# Reading the interface between a minibinder and a glyoxalase

The target is a glyoxalase from Gordonia, and the sequence shown may be a single domain of the protein.

Target sequence: MSDPAITPAVCYRDPRAAVAWLGTAFGFTPTVVIESPDGDPARSHYEVSPGGAAALAVSGIWAEWTRSPHDSGGNTQWLTVRLPEEVGAAGLDAHCERARSAGAEITDEPADEFFGDRRYRAVDPEGHHWTFAVHVRDVGQAEAEEFLGHRIERWS

The starting binder is a helical minibinder of 69 residues: MSEKERKTEDYLRQAQRAYRRYKARYRRLMREGGAESLREAEKARRMMFHLQVVIEKQRVMLKEIRRKQ

The two are predicted to dock like this:
Amino acid sequence: MSDPAITPAVCYRDPRAAVAWLGTAFGFTPTVVIESPDGDPARSHYEVSPGGAAALAVSGIWAEWTRSPHDSGGNTQWLTVRLPEEVGAAGLDAHCERARSAGAEITDEPADEFFGDRRYRAVDPEGHHWTFAVHVRDVGQAEAEEFLGHRIERWS
Amino acid sequence: MSEKERKTEDYLRQAQRAYRRYKARYRRLMREGGAESLREAEKARRMMFHLQVVIEKQRVMLKEIRRKQ
Repeated sequence: MSDPAITPAVCYRDPRAAVAWLGTAFGFTPTVVIESPDGDPARSHYEVSPGGAAALAVSGIWAEWTRSPHDSGGNTQWLTVRLPEEVGAAGLDAHCERARSAGAEITDEPADEFFGDRRYRAVDPEGHHWTFAVHVRDVGQAEAEEFLGHRIERWS
Repeated sequence: MSEKERKTEDYLRQAQRAYRRYKARYRRLMREGGAESLREAEKARRMMFHLQVVIEKQRVMLKEIRRKQ
């Protein structure tokens, strides 16, 4: 497996604590921990795996353009994490309860969507918005068009 | 120079040295071949990539520290 085409970075005031929290709440596993000699997390590099071949940088505040949503008052990004299909609907629901217990604010409870996913949404303590989804059934283009009531130009 | 600038320069140099060591390791493992050496080479290559991120951070921090002085 080579490098992912995109590695998003999410900024936290305390990225070392964030790596631990993301592990507890969402089950993300640390994959890169390069601590600076002086222990300043802004100089350090942290990555976690949210699952599969994906990588996520858990960044501190190290440049004028790096901000956490706590300090900026808003978000310019949100992330959708797809859980492995074998986790199933019950596994997604358990994932949501784990996140809730760890202190995430659940903004959308788990629910089935017309496009064949079951999803929930949460806000972490830093203010980042997350969607977790699992595939629960295949939905073809014709079925999706019938539900929406209009044509879909691309579906694959 | 300030202590913050000195620490950042020191870490930048340290990270650059580490990068060169992993690059040499990568090249050696690629020459050896075989499944285990190639798996270890891939680990070295990934560390080189992550060290480049660390290096970039130190360079940006240095630029900002020097601009504010």

The site includes target strand residues V32, I34, H45 and E47. Loops supply the rest: the target's N-terminus (M1 to D3), its stretch from E35 to S44, and its segment around W62.

All structures and binding effects here are computed estimates, and none has been tested by experiment. Each round makes replacements in the working design, the best binder so far, and every replacement names a binder residue.

## The target's loops and central strands

Binder Y11, on helix 1, rests against target S36, P37 and R43. Binder E64, on helix 2, touches target A63 and E64 and hydrogen-bonds to the latter's backbone, bringing like charges together. In which direction does Y11W + E64Q shift affinity?

Upward, by prediction, and this becomes the working design. W11 keeps the tyrosine's contacts, reaches target I34 and hydrogen-bonds to the backbone of target R43. Q64 bonds to the backbones of target W62 and E64, while binder K7 and R46 settle against target D38 and M1, respectively. The larger ring and the relief of charge repulsion could both contribute.

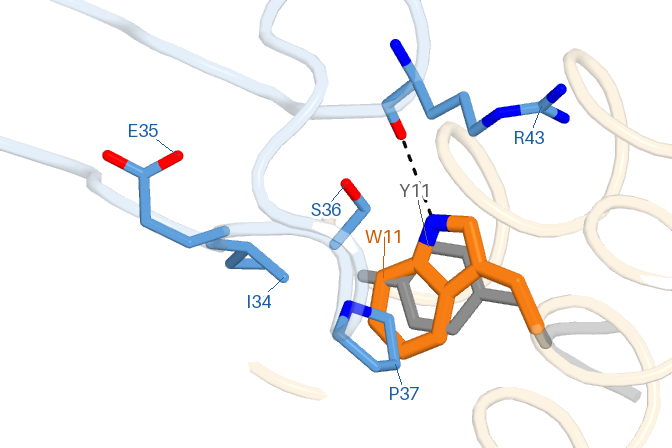
Y11W is shown with the old side chain gray, the new one orange, and target I34, E35, S36, P37 and R43 blue. In every panel, a dashed line is a polar contact in that particular model; the text goes by what most predictions agree on, which may be fewer bonds.

Binder Q58 hydrogen-bonds to the backbone of target R43, and binder R67 forms a salt bridge with target E64. Tighter or looser binding after Q58R + R67Q?

Much looser, the prediction says, so the working design stays. The variant cannot be placed reliably on the target, leaving no contacts to read. A new positive charge beside target R43 may be repelled, and glutamine cannot maintain a salt bridge.

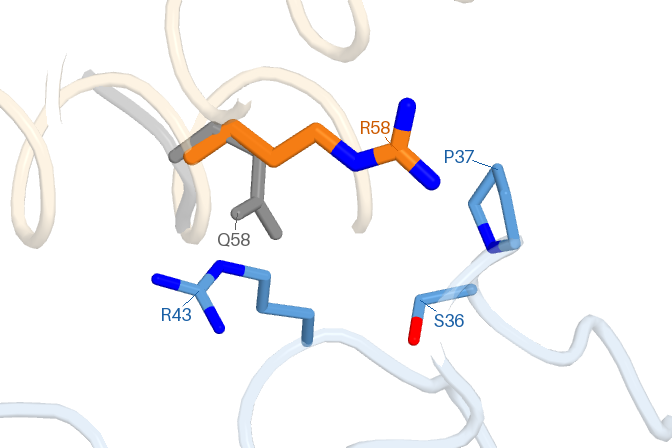
Q58R is shown with target S36, P37 and R43.

Binder H50 lies against target V32 and H45, and binder V54 against target I34 and H45. What would you expect H50A + V54P to do to binding strength, if anything?

It is predicted to weaken binding greatly, and the pair is dropped. No dependable bound arrangement emerges. Proline lacks the backbone NH that a helix uses for hydrogen bonding and may distort helix 2, while alanine removes a ring from the interface. Their effects cannot be separated here.

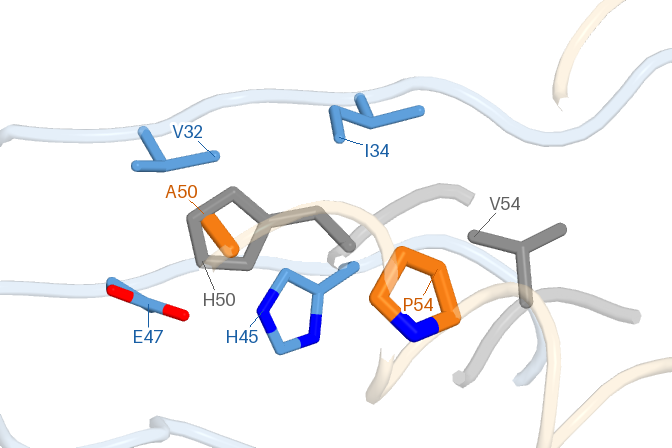
H50A + V54P is shown with target V32, I34, H45 and E47.

Binder E42 sits near the like charge of target D3, while binder Q58 bonds to the backbone of target R43. Does E42Y + Q58L lose or gain affinity relative to the working design?

Neither: predicted affinity is about the same, and the pair is not kept. Y42 leans on target M1 and L58 on target R43. Binder K57 gains a bond to the backbone of target A42, but binder R46 and Q64 lose some packing. These gains and losses may roughly cancel.

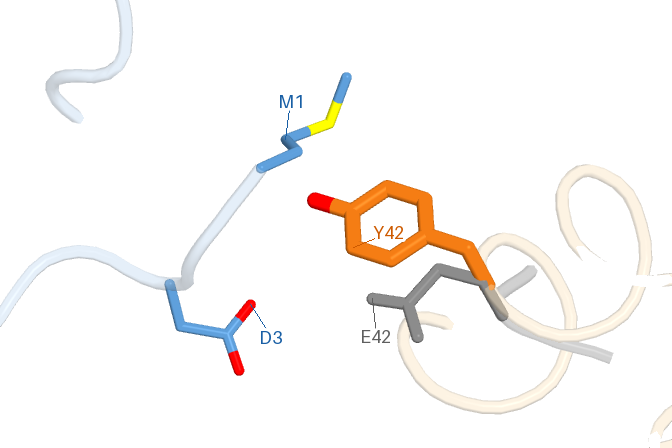
E42Y is shown with target M1 and D3.

Binder R46 touches target M1, bonds to its backbone and forms a salt bridge with target D3. Binder V60 rests on target W62. Does R46V + V60K hurt or help binding?

It hurts predicted binding badly and is discarded. V46 makes no lasting contact with the target, although K60 still meets target W62. Losing the hold on the target's N-terminus is a plausible cause, as is the cost of partly burying a lysine where a valine sat.

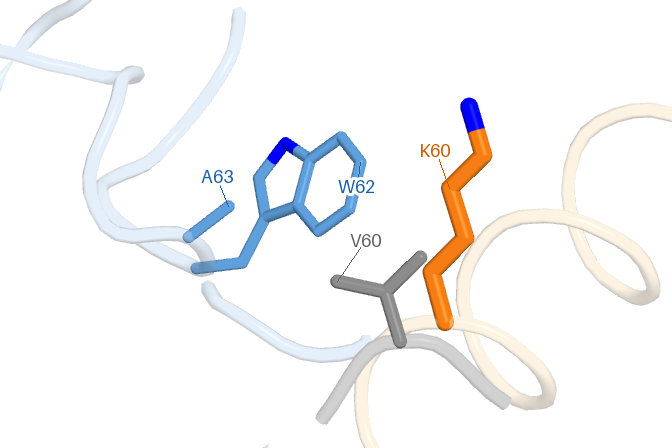
V60K is shown with target W62 and A63.

## The rim and its neighbors

Binder K4 only grazes target R43, whereas binder H50 covers target V32 and H45. Which way does K4E + H50L move affinity?

Neither way to any clear degree in the prediction, so the working design stands. E4 remains marginal, and L50 keeps the contact with target V32 but not H45. Histidine thus appears dispensable at position 50, which suggests that the proline or the very small alanine lay behind the result for H50A + V54P.

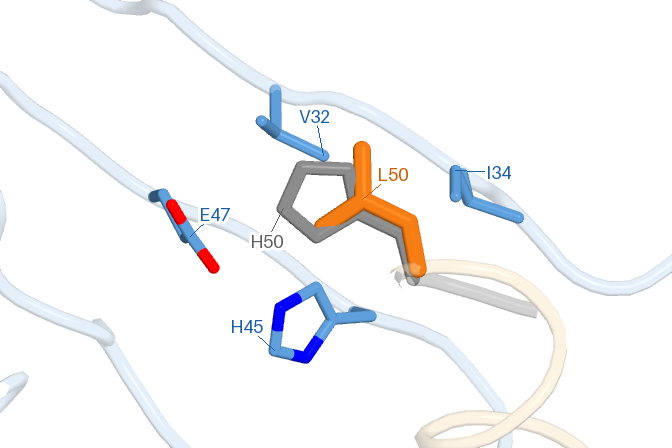
H50L is shown with target V32, I34, H45 and E47.

Binder K7 lies against target D38, and binder L51 just brushes target I34. Is binding tighter or looser after K7L + L51E?

Looser, as modeled, and neither replacement is kept. L7 still touches target D38 but offers it no opposite charge. E51 stays at the fringe of target I34, placing an acid near a nonpolar side chain. Either mismatch could explain the decline.

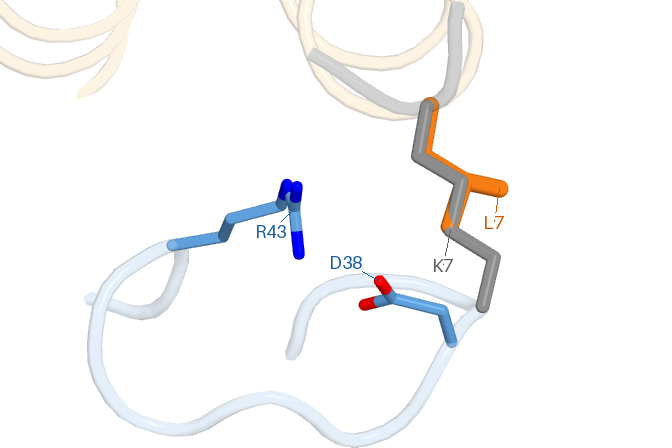
K7L is shown with target D38 and R43.

Binder L51 has little contact with target I34, and binder Q58 has its hydrogen bond to the backbone of target R43. What, if anything, should L51V + Q58F do to binding strength?

The expected result is much weaker binding, and the pair is rejected. V51 remains peripheral, while F58 presses against target S36, P37 and R43. Binder W11 loses target I34 and S36 and meets target D38 instead. The phenyl ring may be competing with the tryptophan for the same loop, so new contacts come at the expense of established ones.

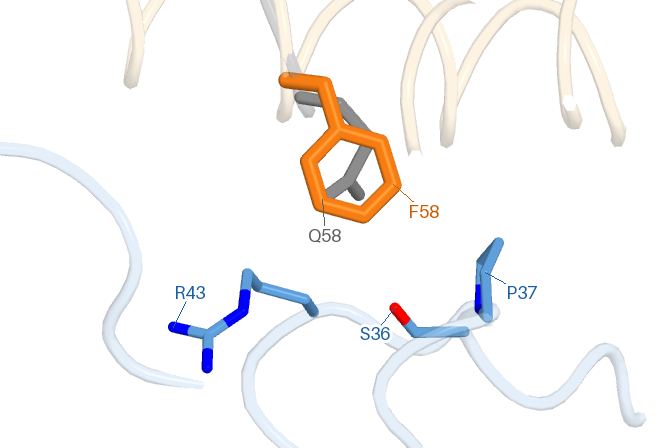
Q58F is shown with target S36, P37 and R43.

Binder Q14 scarcely reaches target P37, and binder K68 scarcely reaches target E64. Compared with the working design, does Q14T + K68R gain or lose affinity?

There is no clear computed gain or loss, and the working design is unchanged. T14 has no persistent partner on the target, while R68 forms a salt bridge with target E64. An ion pair near the end of a helix may add little because water competes for both charges.

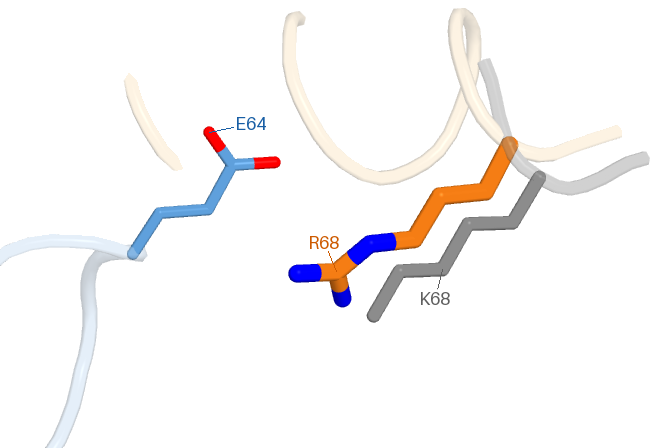
K68R is shown with target E64.

## Around target R43, W62 and I34

Binder E42 is close to the negative charge of target D3, and binder K57 lies on target W62. Does E42D + K57I help or hurt binding?

It helps, according to the prediction, and both replacements enter the working design. D42 only skims target M1 and no longer sits close to target D3. I57 keeps the contact with target W62, while binder T8 and V60 gain packing against target R43 and A63, respectively. The shorter acid may ease repulsion, and isoleucine may suit the aromatic surface better, but neither is tested alone.

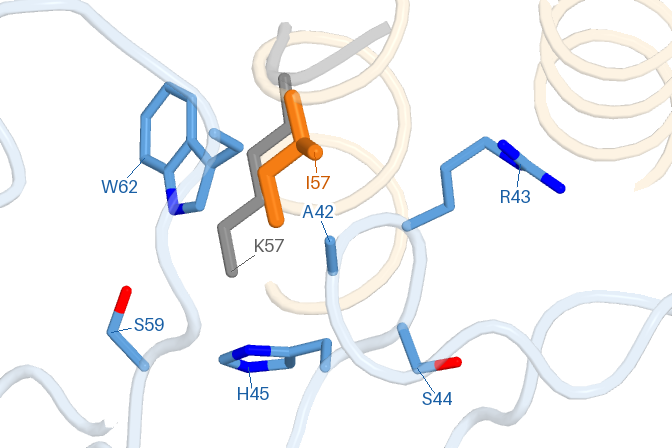
K57I is shown with target A42, R43, S44, H45, S59 and W62.

Binder T8 and Q58 both touch target R43, and Q58 also bonds to its backbone. In which direction would you predict T8V + Q58E to shift affinity?

Downward: computed affinity drops, and the pair is set aside. Both new side chains touch target R43, and E58 forms a salt bridge with it. However, position 58 loses its bond to the backbone, and binder W11 no longer packs against that arginine. The ion pair apparently does not repay what the two replacements disturb.

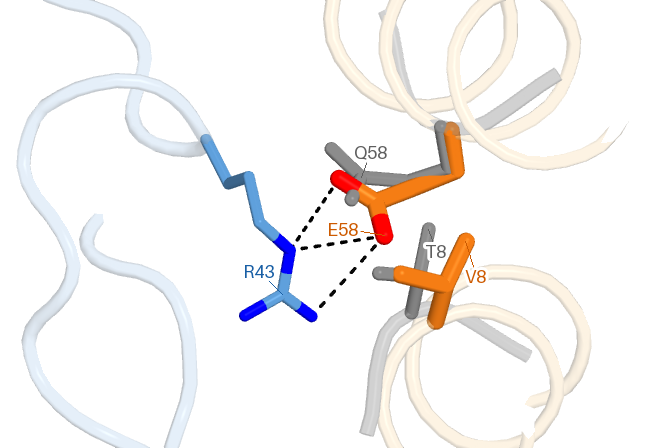
T8V + Q58E is shown with target R43.

Binder D42 makes only glancing contact with target M1, and binder I57 rests on target W62. Tighter or looser after D42E + I57V?

Looser, by prediction, so D42 and I57 stay. E42 again approaches the like charge of target D3. V57 still reaches target W62, but binder T8 and Q58 lose packing against target R43, and binder V60 loses target A63. Renewed repulsion, a smaller nonpolar side chain, or both may be responsible.

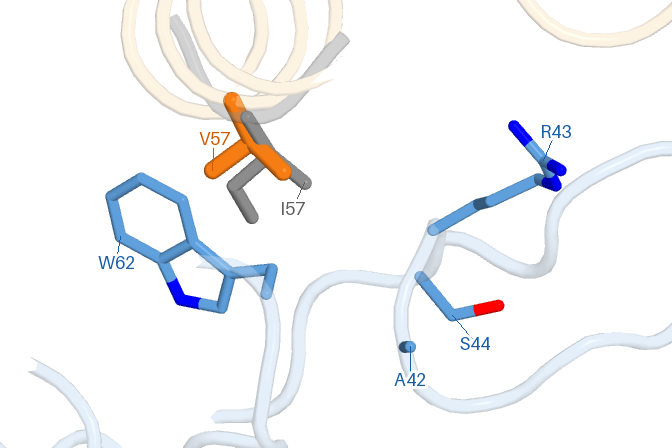
I57V is shown with target A42, R43, S44 and W62.

Binder F49 hardly meets target E47, while binder V54 sits against target I34. What effect on binding, if any, do you expect from F49W + V54S?

A large weakening is predicted, and the variant is dropped. Its position on the target is too uncertain for contacts to be assigned. Serine would put a small polar group against a nonpolar strand residue, and tryptophan may be hard to accommodate at the edge.

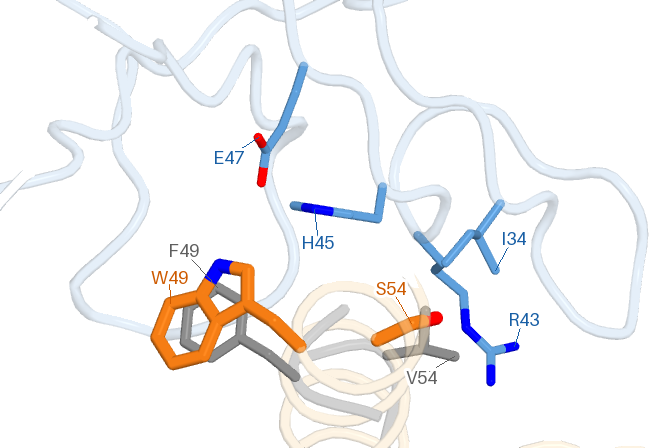
F49W + V54S is shown with target I34, R43, H45 and E47.

Binder E56 lies at the margin of target W62. Binder Q58 touches target R43 and bonds to its backbone. Does E56M + Q58N lose or gain affinity against the working design?

It gains predicted affinity and becomes the working design. M56 lies against target W62, and N58 preserves both interactions with target R43 using a shorter side chain. Binder W11 adds target E35, while binder R67 loses its salt bridge to target E64, which therefore seems inessential. More nonpolar cover for target W62 and a more compact amide may each contribute.

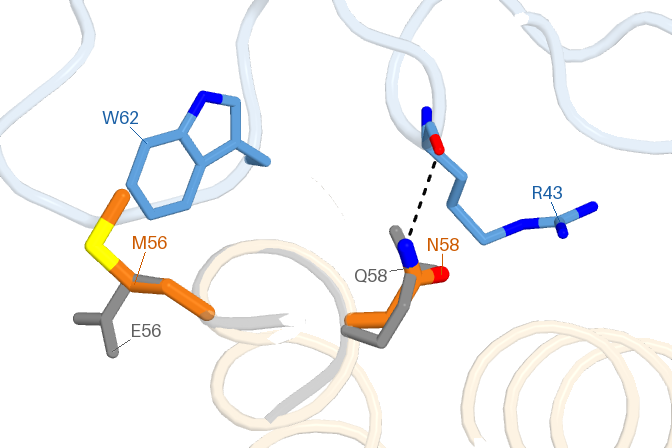
E56M + Q58N is shown with target R43 and W62.

Binder V53 contacts target H45, and binder V54 contacts target I34. Would V53N + V54L hurt or help binding?

It hurts severely in the prediction, and both valines are retained. N53 still meets target H45, but L54 lies against target S44 instead of I34. Position 54 may need valine's compact shape as well as its nonpolar character. Asparagine at 53, polar and less suited to a helix, could share the blame.

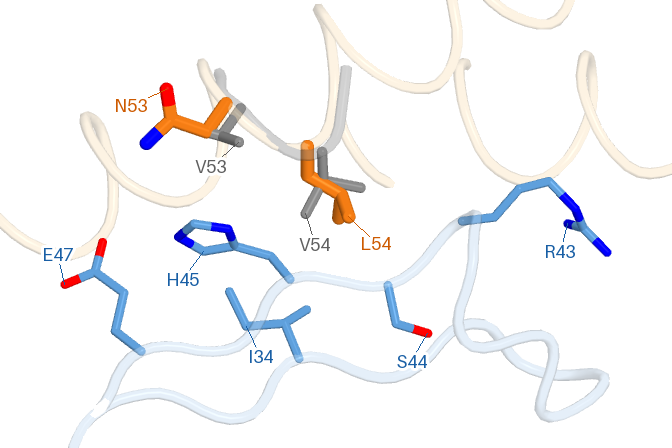
V53N + V54L is shown with target I34, R43, S44, H45 and E47.

Binder T8 rests against target R43, and binder I57 touches both target R43 and W62. Does T8K + I57L make binding tighter or looser?

Far looser, as computed, so the working design is kept. Modeling yields no trustworthy complex, and any explanation is tentative. Lysine may be repelled by target R43, and leucine, which branches at a different carbon, may not fit the space that isoleucine fills.

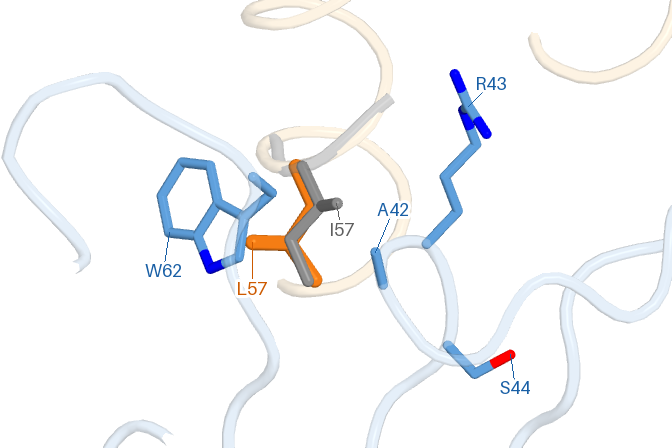
I57L is shown with target A42, R43, S44 and W62.

## The target's N-terminus

Binder R46 lies against target M1, bonds to its backbone and pairs with target D3. Binder M47 only brushes target I34. What would you expect R46Q + M47K to do to binding strength?

It is expected to weaken binding sharply and is not carried forward. Q46 retains only a faint contact with target D3, and K47 finds no stable partner. On helix 1, binder K7 and T8 lose their packing against target D38 and R43. A positive charge one position along apparently cannot stand in for the arginine, and it may carry a cost of its own.

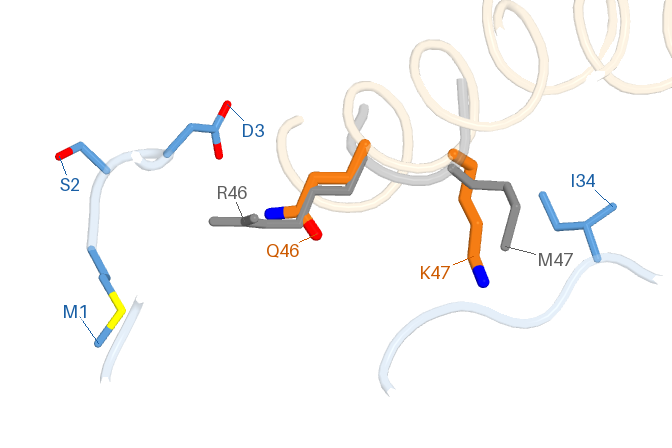
R46Q + M47K is shown with target M1, S2, D3 and I34.

Binder R46 engages target M1 and D3, and binder Q64 hydrogen-bonds to the backbone of target W62. Is affinity gained or lost with R46K + Q64L?

Neither: modeled affinity is about level, and the working design stays. K46 only skims target M1 and D3, and L64 is similarly marginal at target W62, A63 and E64. The contacts do not explain why so little changes. Perhaps a positive charge near target D3 is enough without a close salt bridge.

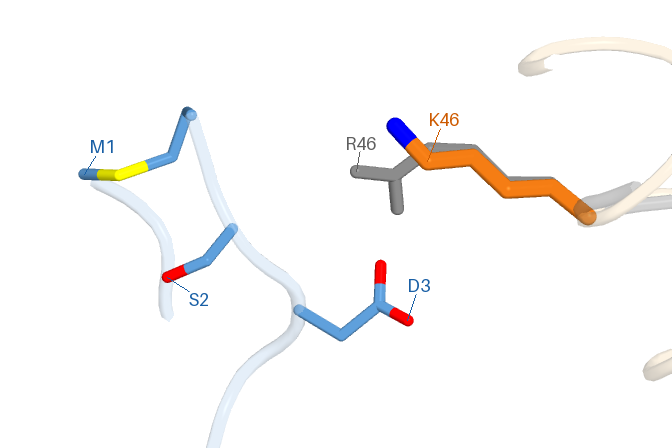
R46K is shown with target M1, S2 and D3.

Binder R46 holds target M1 and D3, while binder V53 leans on target H45. Does R46Q + V53A hurt or help?

It hurts predicted binding, and the pair is not adopted. Q46 has no consistent contact with the target. A53 still touches target H45, but binder H50 loses that residue and binder Q64 loses its bond to target W62. The result fits a preference for positive charge at 46, although the smaller alanine may also loosen packing over the strands.

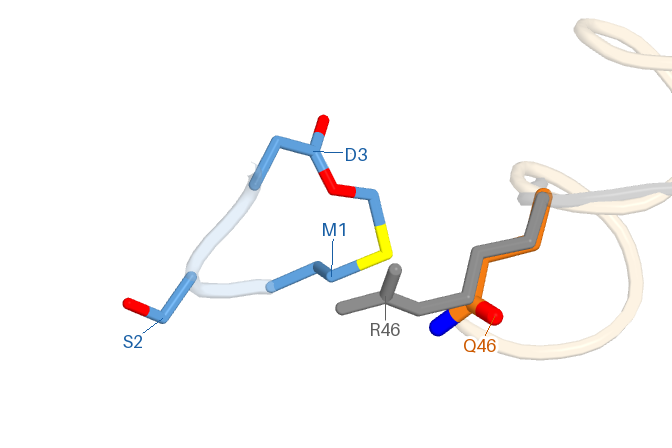
R46Q is shown with target M1, S2 and D3.

## The whole interface

The best design carries Y11W + E64Q, E42D + K57I and E56M + Q58N. It is predicted to bind far better than the starting binder, and its interface is modeled with confidence.

Its sequence: MSEKERKTEDWLRQAQRAYRRYKARYRRLMREGGAESLREADKARRMMFHLQVVIMINRVMLKQIRRKQ

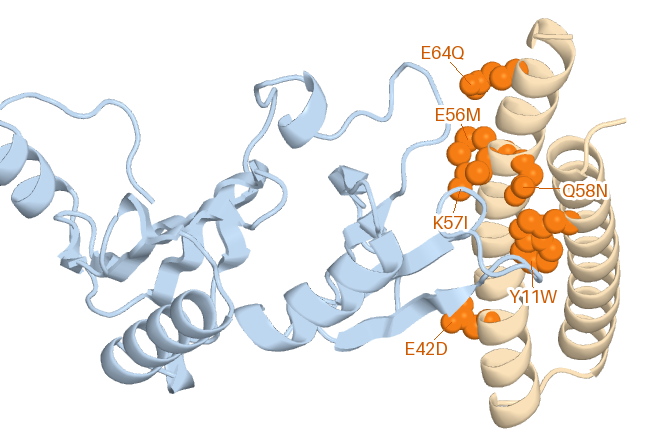
The whole complex is shown with the target pale blue, the binder pale orange, and the side chains that differ from the start as orange spheres.

Because the replacements come in pairs, preferences at single positions are inferences. On binder helix 1, the predictions favor a large aromatic residue at 11, spread over target I34 to P37 and R43. It is supported by threonine at 8 against target R43 and lysine at 7 beside target D38.

On binder helix 2, they favor nonpolar cover for target W62, supplied by M56, I57, V60 and M61, and compact valines at 53 and 54 over target H45 and I34. A small neutral amide at binder position 58 suits the backbone of target R43, though leucine appears tolerated there and at 50. Near the target's acidic D3 and E64, the favored binder has a positive charge at 46, aspartate rather than glutamate at 42, and an uncharged residue at 64.

The predictions disfavor variants that remove the binder's charge at 46, change the shape of its side chains at 54 or 57, put lysine at 8, 47 or 60, or place a charged or aromatic residue at 58. They give little reason to pursue an extra salt bridge, especially at the expense of packing around target I34, R43 and W62.